The target was protein TonB from Alteromonadales, possibly a single domain of it. TonB proteins help power nutrient uptake across the bacterial outer membrane.

Target sequence: MQDKLSLFKANAFKSPSRCDSEFTKAQNARYKISAPFQVQYPISALRDKKEGFVNMEFDLSQDGIPININIIESYPERMFNRESERNLSRARYELKSAGISTNNTCLSVQLNYFLQDKT

The design was a minibinder of 94 residues, built mainly from helices.

Starting binder sequence: SRRLFRELRRVEREIARADDAEDLIRNFREFERIARELLREDPDAYQTLSSWELINRVQNRILLRFVEHGLFDLYRELQQQGGGYPGPDDDDDQ

The site lay mainly along two stretches of the target, Tyr31 to Lys49 and Val109 to Asp117. It offered nonpolar side chains such as Pro36, Phe37, Leu46 and Leu115, interspersed with polar groups.

Every structure and outcome here came from computer prediction, and none was measured at the bench. Each step altered the current lead, the best design up to that point, and was compared with it. Residues belong to the binder unless assigned to the target.

## Step 1: Tyr46, Gln59 and Glu68

The first variant had aspartate in place of Tyr46, methionine in place of Gln59 and proline in place of Glu68. Tyr46 had no stable partner, Gln59 hydrogen-bonded to target Gln38, and Glu68 formed a salt bridge with target Lys49.

The variant was predicted to bind more weakly, and the starting design remained the lead. No reliable pose emerged. Methionine and proline could not have reproduced those polar contacts, and proline may also have distorted the helix.

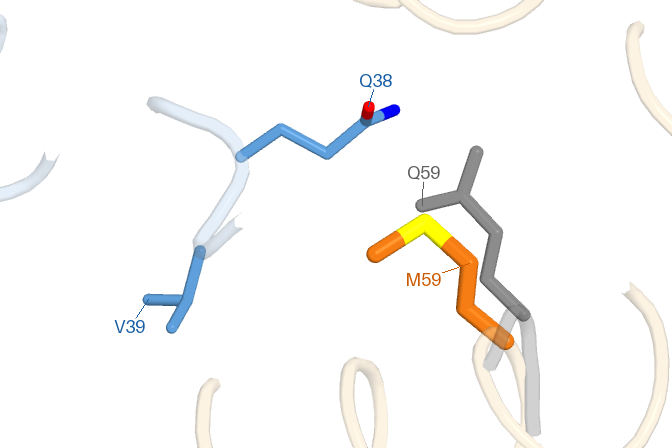
Methionine in place of Gln59 near target Gln38 and Val39, with the old side chain gray, the new one orange and target residues blue. Each close-up shows one of several predicted models, with close polar atoms joined by dashes; some don't hold up in repeat predictions, and the text doesn't count them.

## Step 2: Leu64

This step put phenylalanine in place of Leu64, which sat on helix 4, the main contact helix, against target Leu46 and Leu115.

The calculation disfavored the change and could not place the binder with confidence. Both residues are hydrophobic, but a rigid ring may have fitted poorly between the target's two leucines.

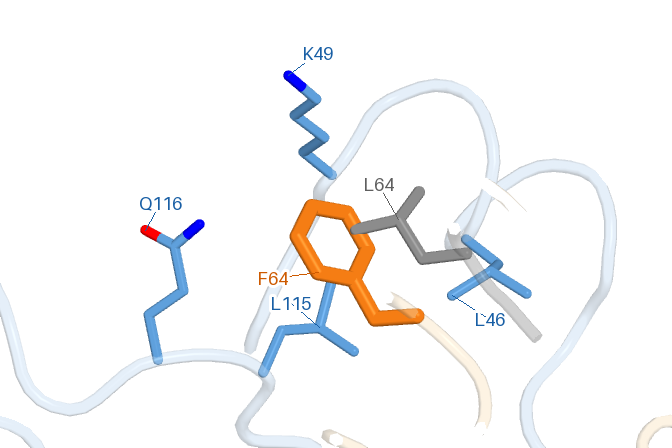
Phenylalanine in place of Leu64, with target Leu46, Lys49, Leu115 and Gln116.

## Step 3: Val67

One turn further along helix 4 came tryptophan in place of Val67, whose small side chain touched only target Leu46.

This design was expected to be a stronger binder and became the current lead. Trp67 lay against target Ile43, Leu46 and Arg47. Its broad ring probably covered helical surface that valine could not reach, outweighing the loss elsewhere of contacts with target Val39 and Asn112.

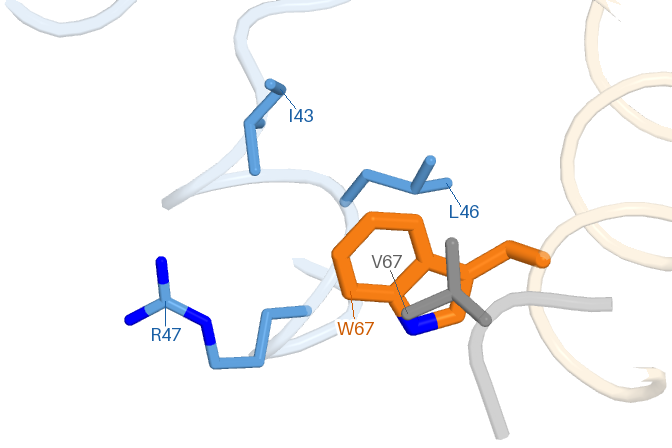
Tryptophan in place of Val67, with target Ile43, Leu46 and Arg47.

## Step 4: Gln79

On helix 5, the change was glutamate in place of Gln79, which in the current lead hydrogen-bonded to target Gln38 and Gln40.

The modelled interaction got weaker. Glu79 kept the bond to target Gln40 but only rested against target Gln38, and elsewhere Gln47 lost a bond to the target backbone. Glutamine can both donate and accept hydrogen bonds, whereas charged glutamate only accepts, which may explain the result.

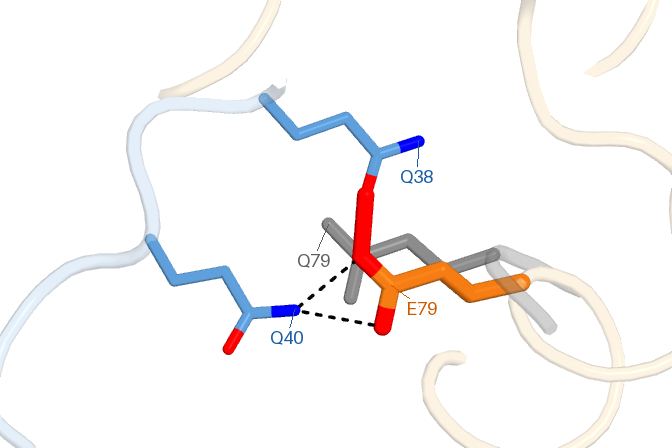
Glutamate in place of Gln79, with target Gln38 and Gln40.

## Step 5: Leu64

Next came isoleucine in place of Leu64, again altering the contact with target Leu46 and Leu115.

The variant was predicted to bind far more weakly, and its placement was uncertain. Isoleucine matches leucine in size but branches closer to the backbone. Together with the phenylalanine result, this suggested that shape mattered here as well as hydrophobicity.

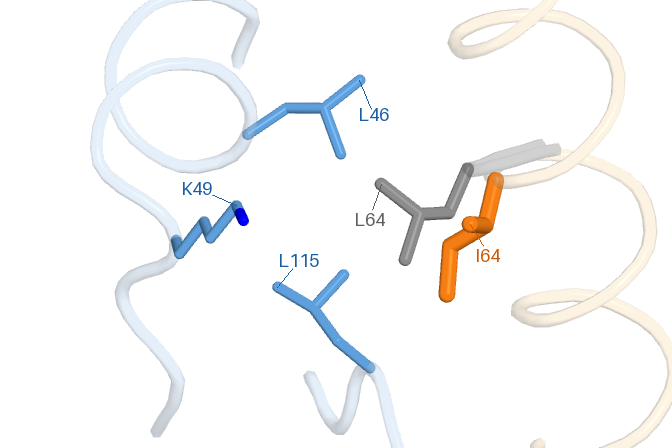
Isoleucine in place of Leu64, with target Leu46, Lys49 and Leu115.

## Step 6: Tyr46, Gln47 and Tyr85

This variant combined phenylalanine in place of Tyr46, glutamate in place of Gln47 and glutamate in place of Tyr85. Both tyrosines hydrogen-bonded to the backbone of target Phe37, and Tyr85, in a loop, also covered target Pro36 to Gln38. Gln47 bonded to the backbone of target Tyr31 and Ile33.

The calculation strongly disfavored the combination and gave no dependable pose. Removing several backbone bonds together may have been too costly, but no single change could be blamed.

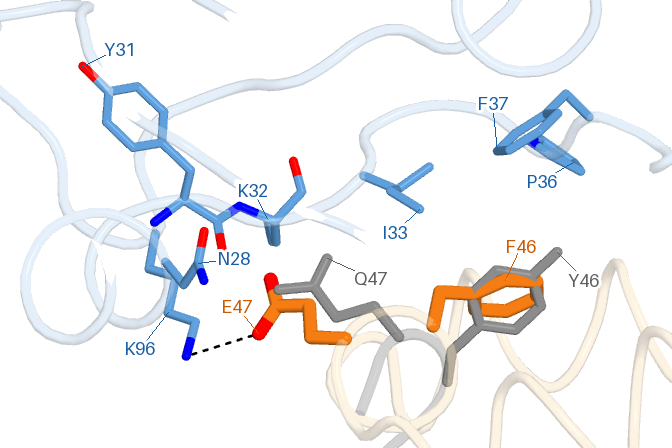
Glutamate in place of Gln47 and phenylalanine in place of Tyr46, with target residues including Tyr31, Ile33 and Phe37.

## Step 7: Leu39, Asp44 and Tyr85

The changes were tryptophan in place of Leu39, serine in place of Asp44 and glutamate in place of Tyr85. Leu39 touched target Ala35 and Pro36, Asp44 paired with target Lys96, and Tyr85 lay over target Pro36 to Gln38.

Predicted binding was essentially unchanged, so the lead was kept. In a shifted pose, Trp39 spread across target Ile33 to Pro36, while Ser44 and Glu85 found no lasting partners. The wider nonpolar contact may have offset those losses.

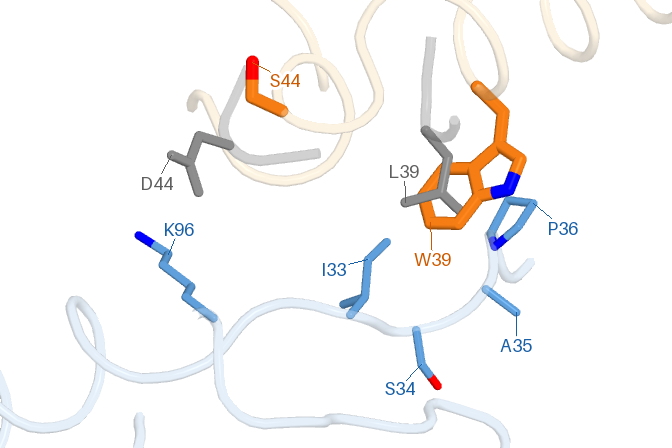
Tryptophan in place of Leu39 and serine in place of Asp44, with target Ile33 to Pro36 and Lys96.

## Step 8: Asn56, Leu63 and Arg76

This step introduced aspartate in place of Asn56, alanine in place of Leu63 and phenylalanine in place of Arg76. Asn56 only grazed the target, Leu63 leaned on target Tyr41 and Leu46, and Arg76 hydrogen-bonded to target Gln40.

The result was expected to be a weaker binder, with no well-defined pose. Alanine may have left a gap, and phenylalanine could not have supplied the arginine's hydrogen bond.

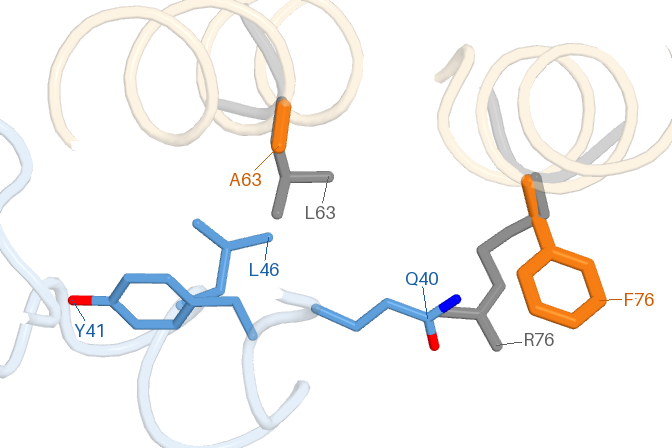
Phenylalanine in place of Arg76 and alanine in place of Leu63, overlaid on the lead's pose, with target Gln40, Tyr41 and Leu46.

## Step 9: Glu53, Leu64 and Tyr85

The variant carried lysine in place of Glu53, proline in place of Leu64 and asparagine in place of Tyr85. Glu53 brushed target Leu5 and Asn112, Leu64 met the target's two leucines, and Tyr85 covered target Pro36 to Gln38.

The modelled interaction got much weaker, and no trustworthy arrangement was found. Proline was a plausible cause, since it breaks a helix's hydrogen-bond pattern and replaced an already sensitive leucine, but it was not tested alone.

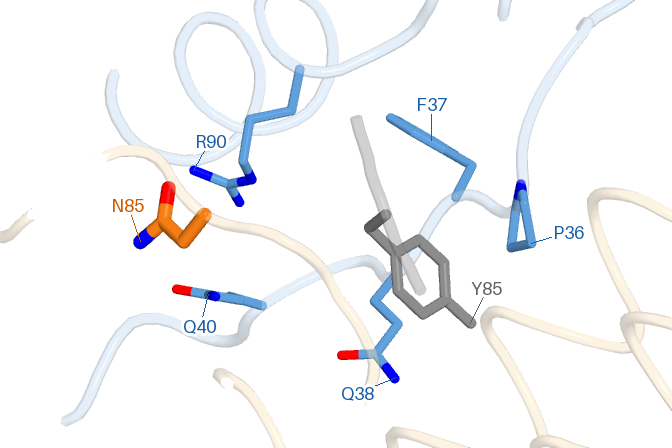
Asparagine in place of Tyr85, overlaid on the lead's pose, with target Pro36 to Gln38, Gln40 and Arg90.

## Step 10: Asn56, Asn60 and Pro86

Here the binder received aspartate in place of Asn56, tyrosine in place of Asn60 and phenylalanine in place of Pro86. Asn56 and Pro86 made only marginal contact. Asn60 sat against target Tyr41 and hydrogen-bonded to the backbone of target Phe114.

This design was predicted to bind much more weakly and could not be positioned reliably. Tyrosine may have been too large for a spot where a short amide met the target backbone.

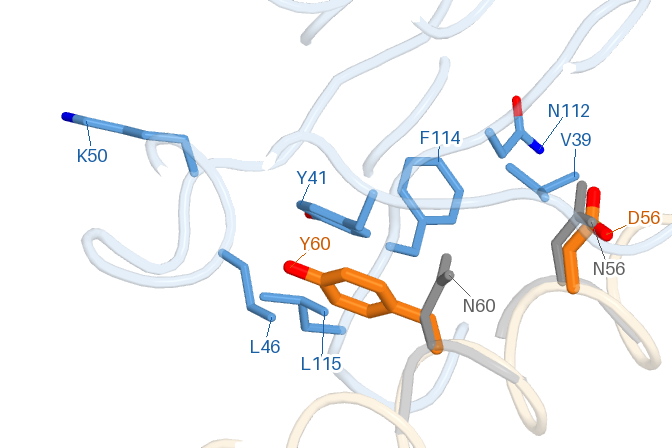
Tyrosine in place of Asn60 and aspartate in place of Asn56, overlaid on the lead's pose, with target residues including Tyr41, Asn112 and Phe114.

## Step 11: Tyr46 and Asn56

This step paired phenylalanine in place of Tyr46 with alanine in place of Asn56. Tyr46 bonded to the backbone of target Phe37, while Asn56 skimmed target Val39, Leu111 and Asn112.

The pair was disfavored by the calculation, which left the pose unresolved. Phenylalanine lacks tyrosine's hydroxyl, so losing that bond was a likely contributor, although the alanine may also have mattered.

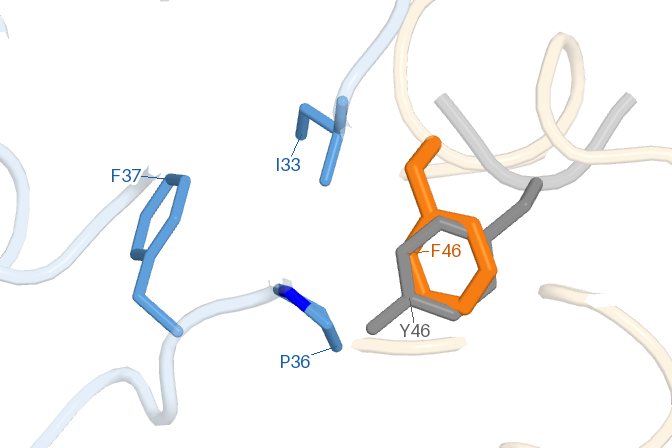
Phenylalanine in place of Tyr46, with target Ile33, Pro36 and Phe37.

## Step 12: Asn60 and Leu63

Helix 4 received aspartate in place of Asn60 and glutamate in place of Leu63. Both old residues touched target Tyr41; Asn60 also bonded to the backbone of target Phe114, and Leu63 met target Leu46.

The variant was expected to be a far weaker binder and had no convincing pose. Two neighboring negative charges would probably have been costly to bury, and neither could donate a hydrogen bond to a backbone carbonyl.

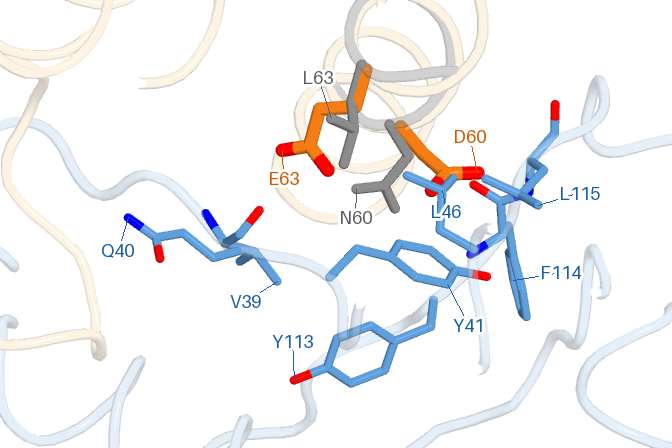
Aspartate in place of Asn60 and glutamate in place of Leu63, overlaid on the lead's pose, with target residues including Tyr41, Leu46 and Phe114.

## Step 13: Arg36 and Gln47

The changes were histidine in place of Arg36, on helix 2, and glutamate in place of Gln47, on helix 3. Arg36 hardly reached target Pro36. Gln47 touched target Lys32 and bonded to the backbone of target Tyr31 and Ile33.

The modelled interaction got much stronger, making this the current lead. His36 and Ala35 both settled against target Pro36, Glu53 met target Phe114, and Asn56 bonded to target Asn112, though Trp67 lost target Ile43. Glu47 gave up the backbone bonds and lay loosely near target Lys32 and Lys96.

Ring packing against proline and attraction to the lysines may both have helped, but their shares could not be separated. Glu47 had also appeared in step 6, a reminder that a combination's outcome need not apply to each member.

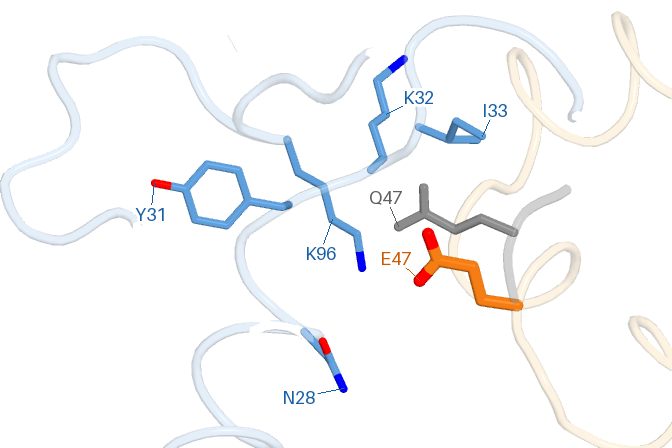
Glutamate in place of Gln47, with target Asn28, Tyr31, Lys32, Ile33 and Lys96.

## Step 14: Gln59, Gln79 and Gly83

This variant had leucine in place of Gln59, asparagine in place of Gln79 and valine in place of Gly83. Gln59 bonded to the backbone of target Phe37, Gln79 made hydrogen bonds along target Gln38 to Gln40, and Gly83 lightly touched target Gln38.

The calculation heavily disfavored it, without settling on a pose. Leucine has no polar group, asparagine has a shorter reach, and valine stiffens a loop, so any of the three could have disturbed this network.

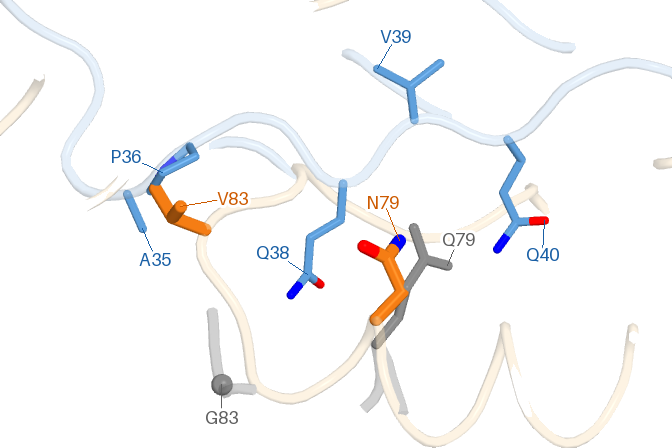
Asparagine in place of Gln79 and valine in place of Gly83, overlaid on the lead's pose, with target Ala35, Pro36 and Gln38 to Gln40.

## Step 15: Tyr46

The single change was leucine in place of Tyr46, whose ring now rested on target Pro36.

The design was predicted to bind more weakly. The pose moved, leaving the new leucine in only faint contact with target Ile33. Ala35 and His36 lost target Pro36, and Leu39 lost target Ala35, despite some gains elsewhere. Tyrosine had probably helped seat this whole cluster.

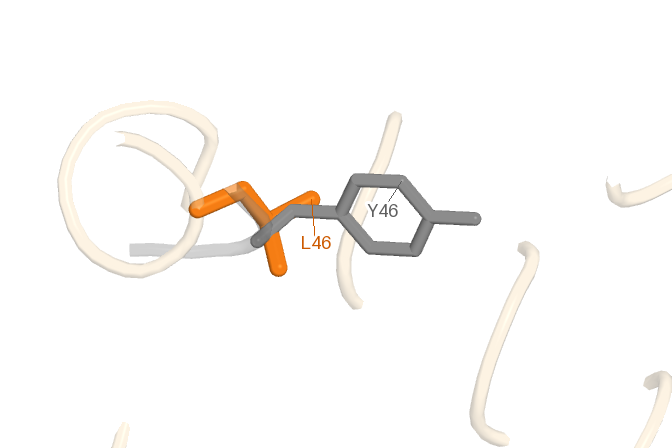
Leucine in place of Tyr46, with the old binder overlaid on the new pose and no target residue near enough to draw.

## Step 16: Gln59, Gly83 and Tyr85

This step combined leucine in place of Gln59, valine in place of Gly83 and glutamate in place of Tyr85. Gln59 bonded to the backbone of target Phe37, Gly83 grazed target Gln38, and Tyr85 lay against target Gln38 and Arg90.

The modelled interaction became far weaker. In an altered pose, Leu59 touched target Gln38 and Gln40 without the backbone bond, and neither loop residue held a contact. Links to target Asn112 and Phe114 were lost, while others formed at target Val39. Since Glu85 had been tolerated in step 7, the other two changes seemed likelier causes.

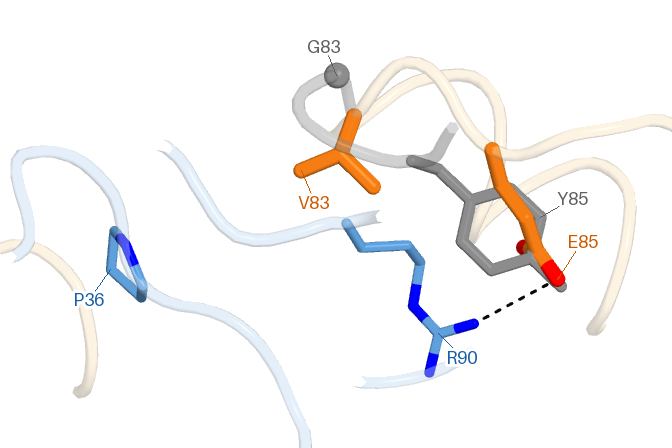
Glutamate in place of Tyr85 and valine in place of Gly83, with the old binder overlaid on the new pose near target Pro36 and Arg90.

## Step 17: Phe72 and Gly83

The variant had tryptophan in place of Phe72, which contacted target Ile43, and valine in place of Gly83, at the fringe of target Gln38.

It was expected to be a much weaker binder. The binder shifted, neither new residue engaged the target consistently, and both the Ala35 and His36 contacts with target Pro36 and the Asp44 salt bridge disappeared. Extra bulk at either position may have displaced it. Val83 was common to three poor predictions but never tested alone.

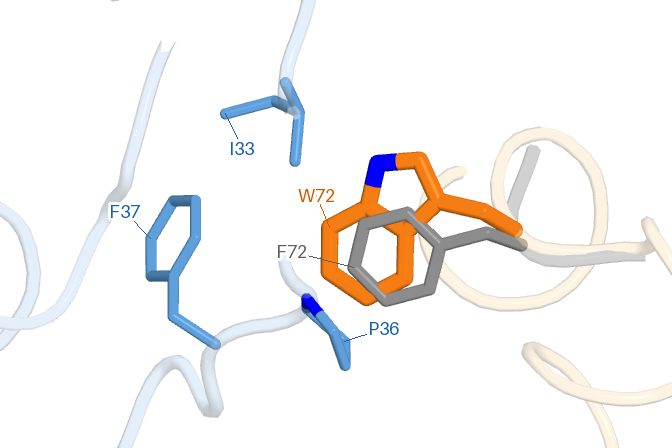
Tryptophan in place of Phe72, with the old binder overlaid on the new pose and target Ile33, Pro36 and Phe37 drawn.

## Step 18: Glu32, Arg61 and Leu63

The changes were histidine in place of Glu32, glutamine in place of Arg61 and glutamine in place of Leu63. Glu32 had no regular partner, Arg61 touched target Leu115 and bonded to its backbone, and Leu63 lay against target Gln40, Tyr41 and Leu46.

This variant was predicted to bind more tightly and became the current lead. His32 just reached target Gln38, and Gln61 preserved the arginine's contacts. Gln63 still touched target Gln40 and Tyr41 and added hydrogen bonds to the backbone of target Val39 and Tyr41. Tyr46 and Gln59 also gained backbone bonds and Phe72 reached target Leu46, while some contacts with target Asn112 and Phe114 faded.

A neutral amide at position 63 could plausibly satisfy the backbone in ways that leucine, alanine and glutamate could not, although no variant isolated its effect.

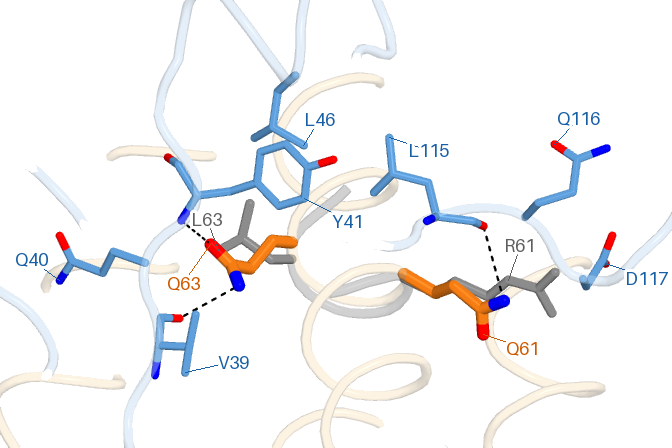
Glutamine in place of Leu63 and of Arg61, with target Val39 to Tyr41, Leu46 and Leu115 to Asp117.

## The final design

The best design overall came from step 18 and carried His32, His36, Glu47, Gln61, Gln63 and Trp67. It was expected to be a far stronger binder than the start, and its interface was modelled with confidence.

Final binder sequence: SRRLFRELRRVEREIARADDAEDLIRNFREFHRIAHELLREDPDAYETLSSWELINRVQNQIQLRFWEHGLFDLYRELQQQGGGYPGPDDDDDQ

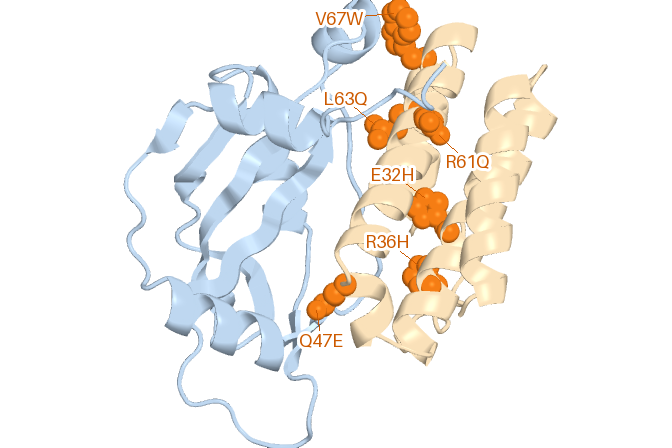
The whole final complex, with the target pale blue, the binder pale orange and side chains that differ from the start as orange spheres.

## What the target asked of a binder

The predictions favored a polar center flanked by nonpolar patches. In the center, the amides of Gln59, Asn60, Gln61, Gln63 and Gln79 bonded to the target backbone around Phe37 to Tyr41 and Asn112 to Leu115. On one side, Leu64, Trp67 and Phe72 covered target Ile43, Leu46 and Arg47, with leucine's shape preferred at 64 and a large ring at 67. On the other, Ala35, His36, Leu39 and Tyr46 surrounded target Pro36, and Trp52 met target Phe37. At the rim, acidic Asp44 and Glu47 paired with target Lys96, and Glu68 with target Lys49.

Single changes argued against phenylalanine or isoleucine at 64, glutamate at 79 and leucine at 46. Less certainly, because they came in combinations, the predictions also disfavored proline in helix 4, acids or nonpolar residues replacing the central amides, losing the Tyr46 hydroxyl, and added bulk at 72 or 83.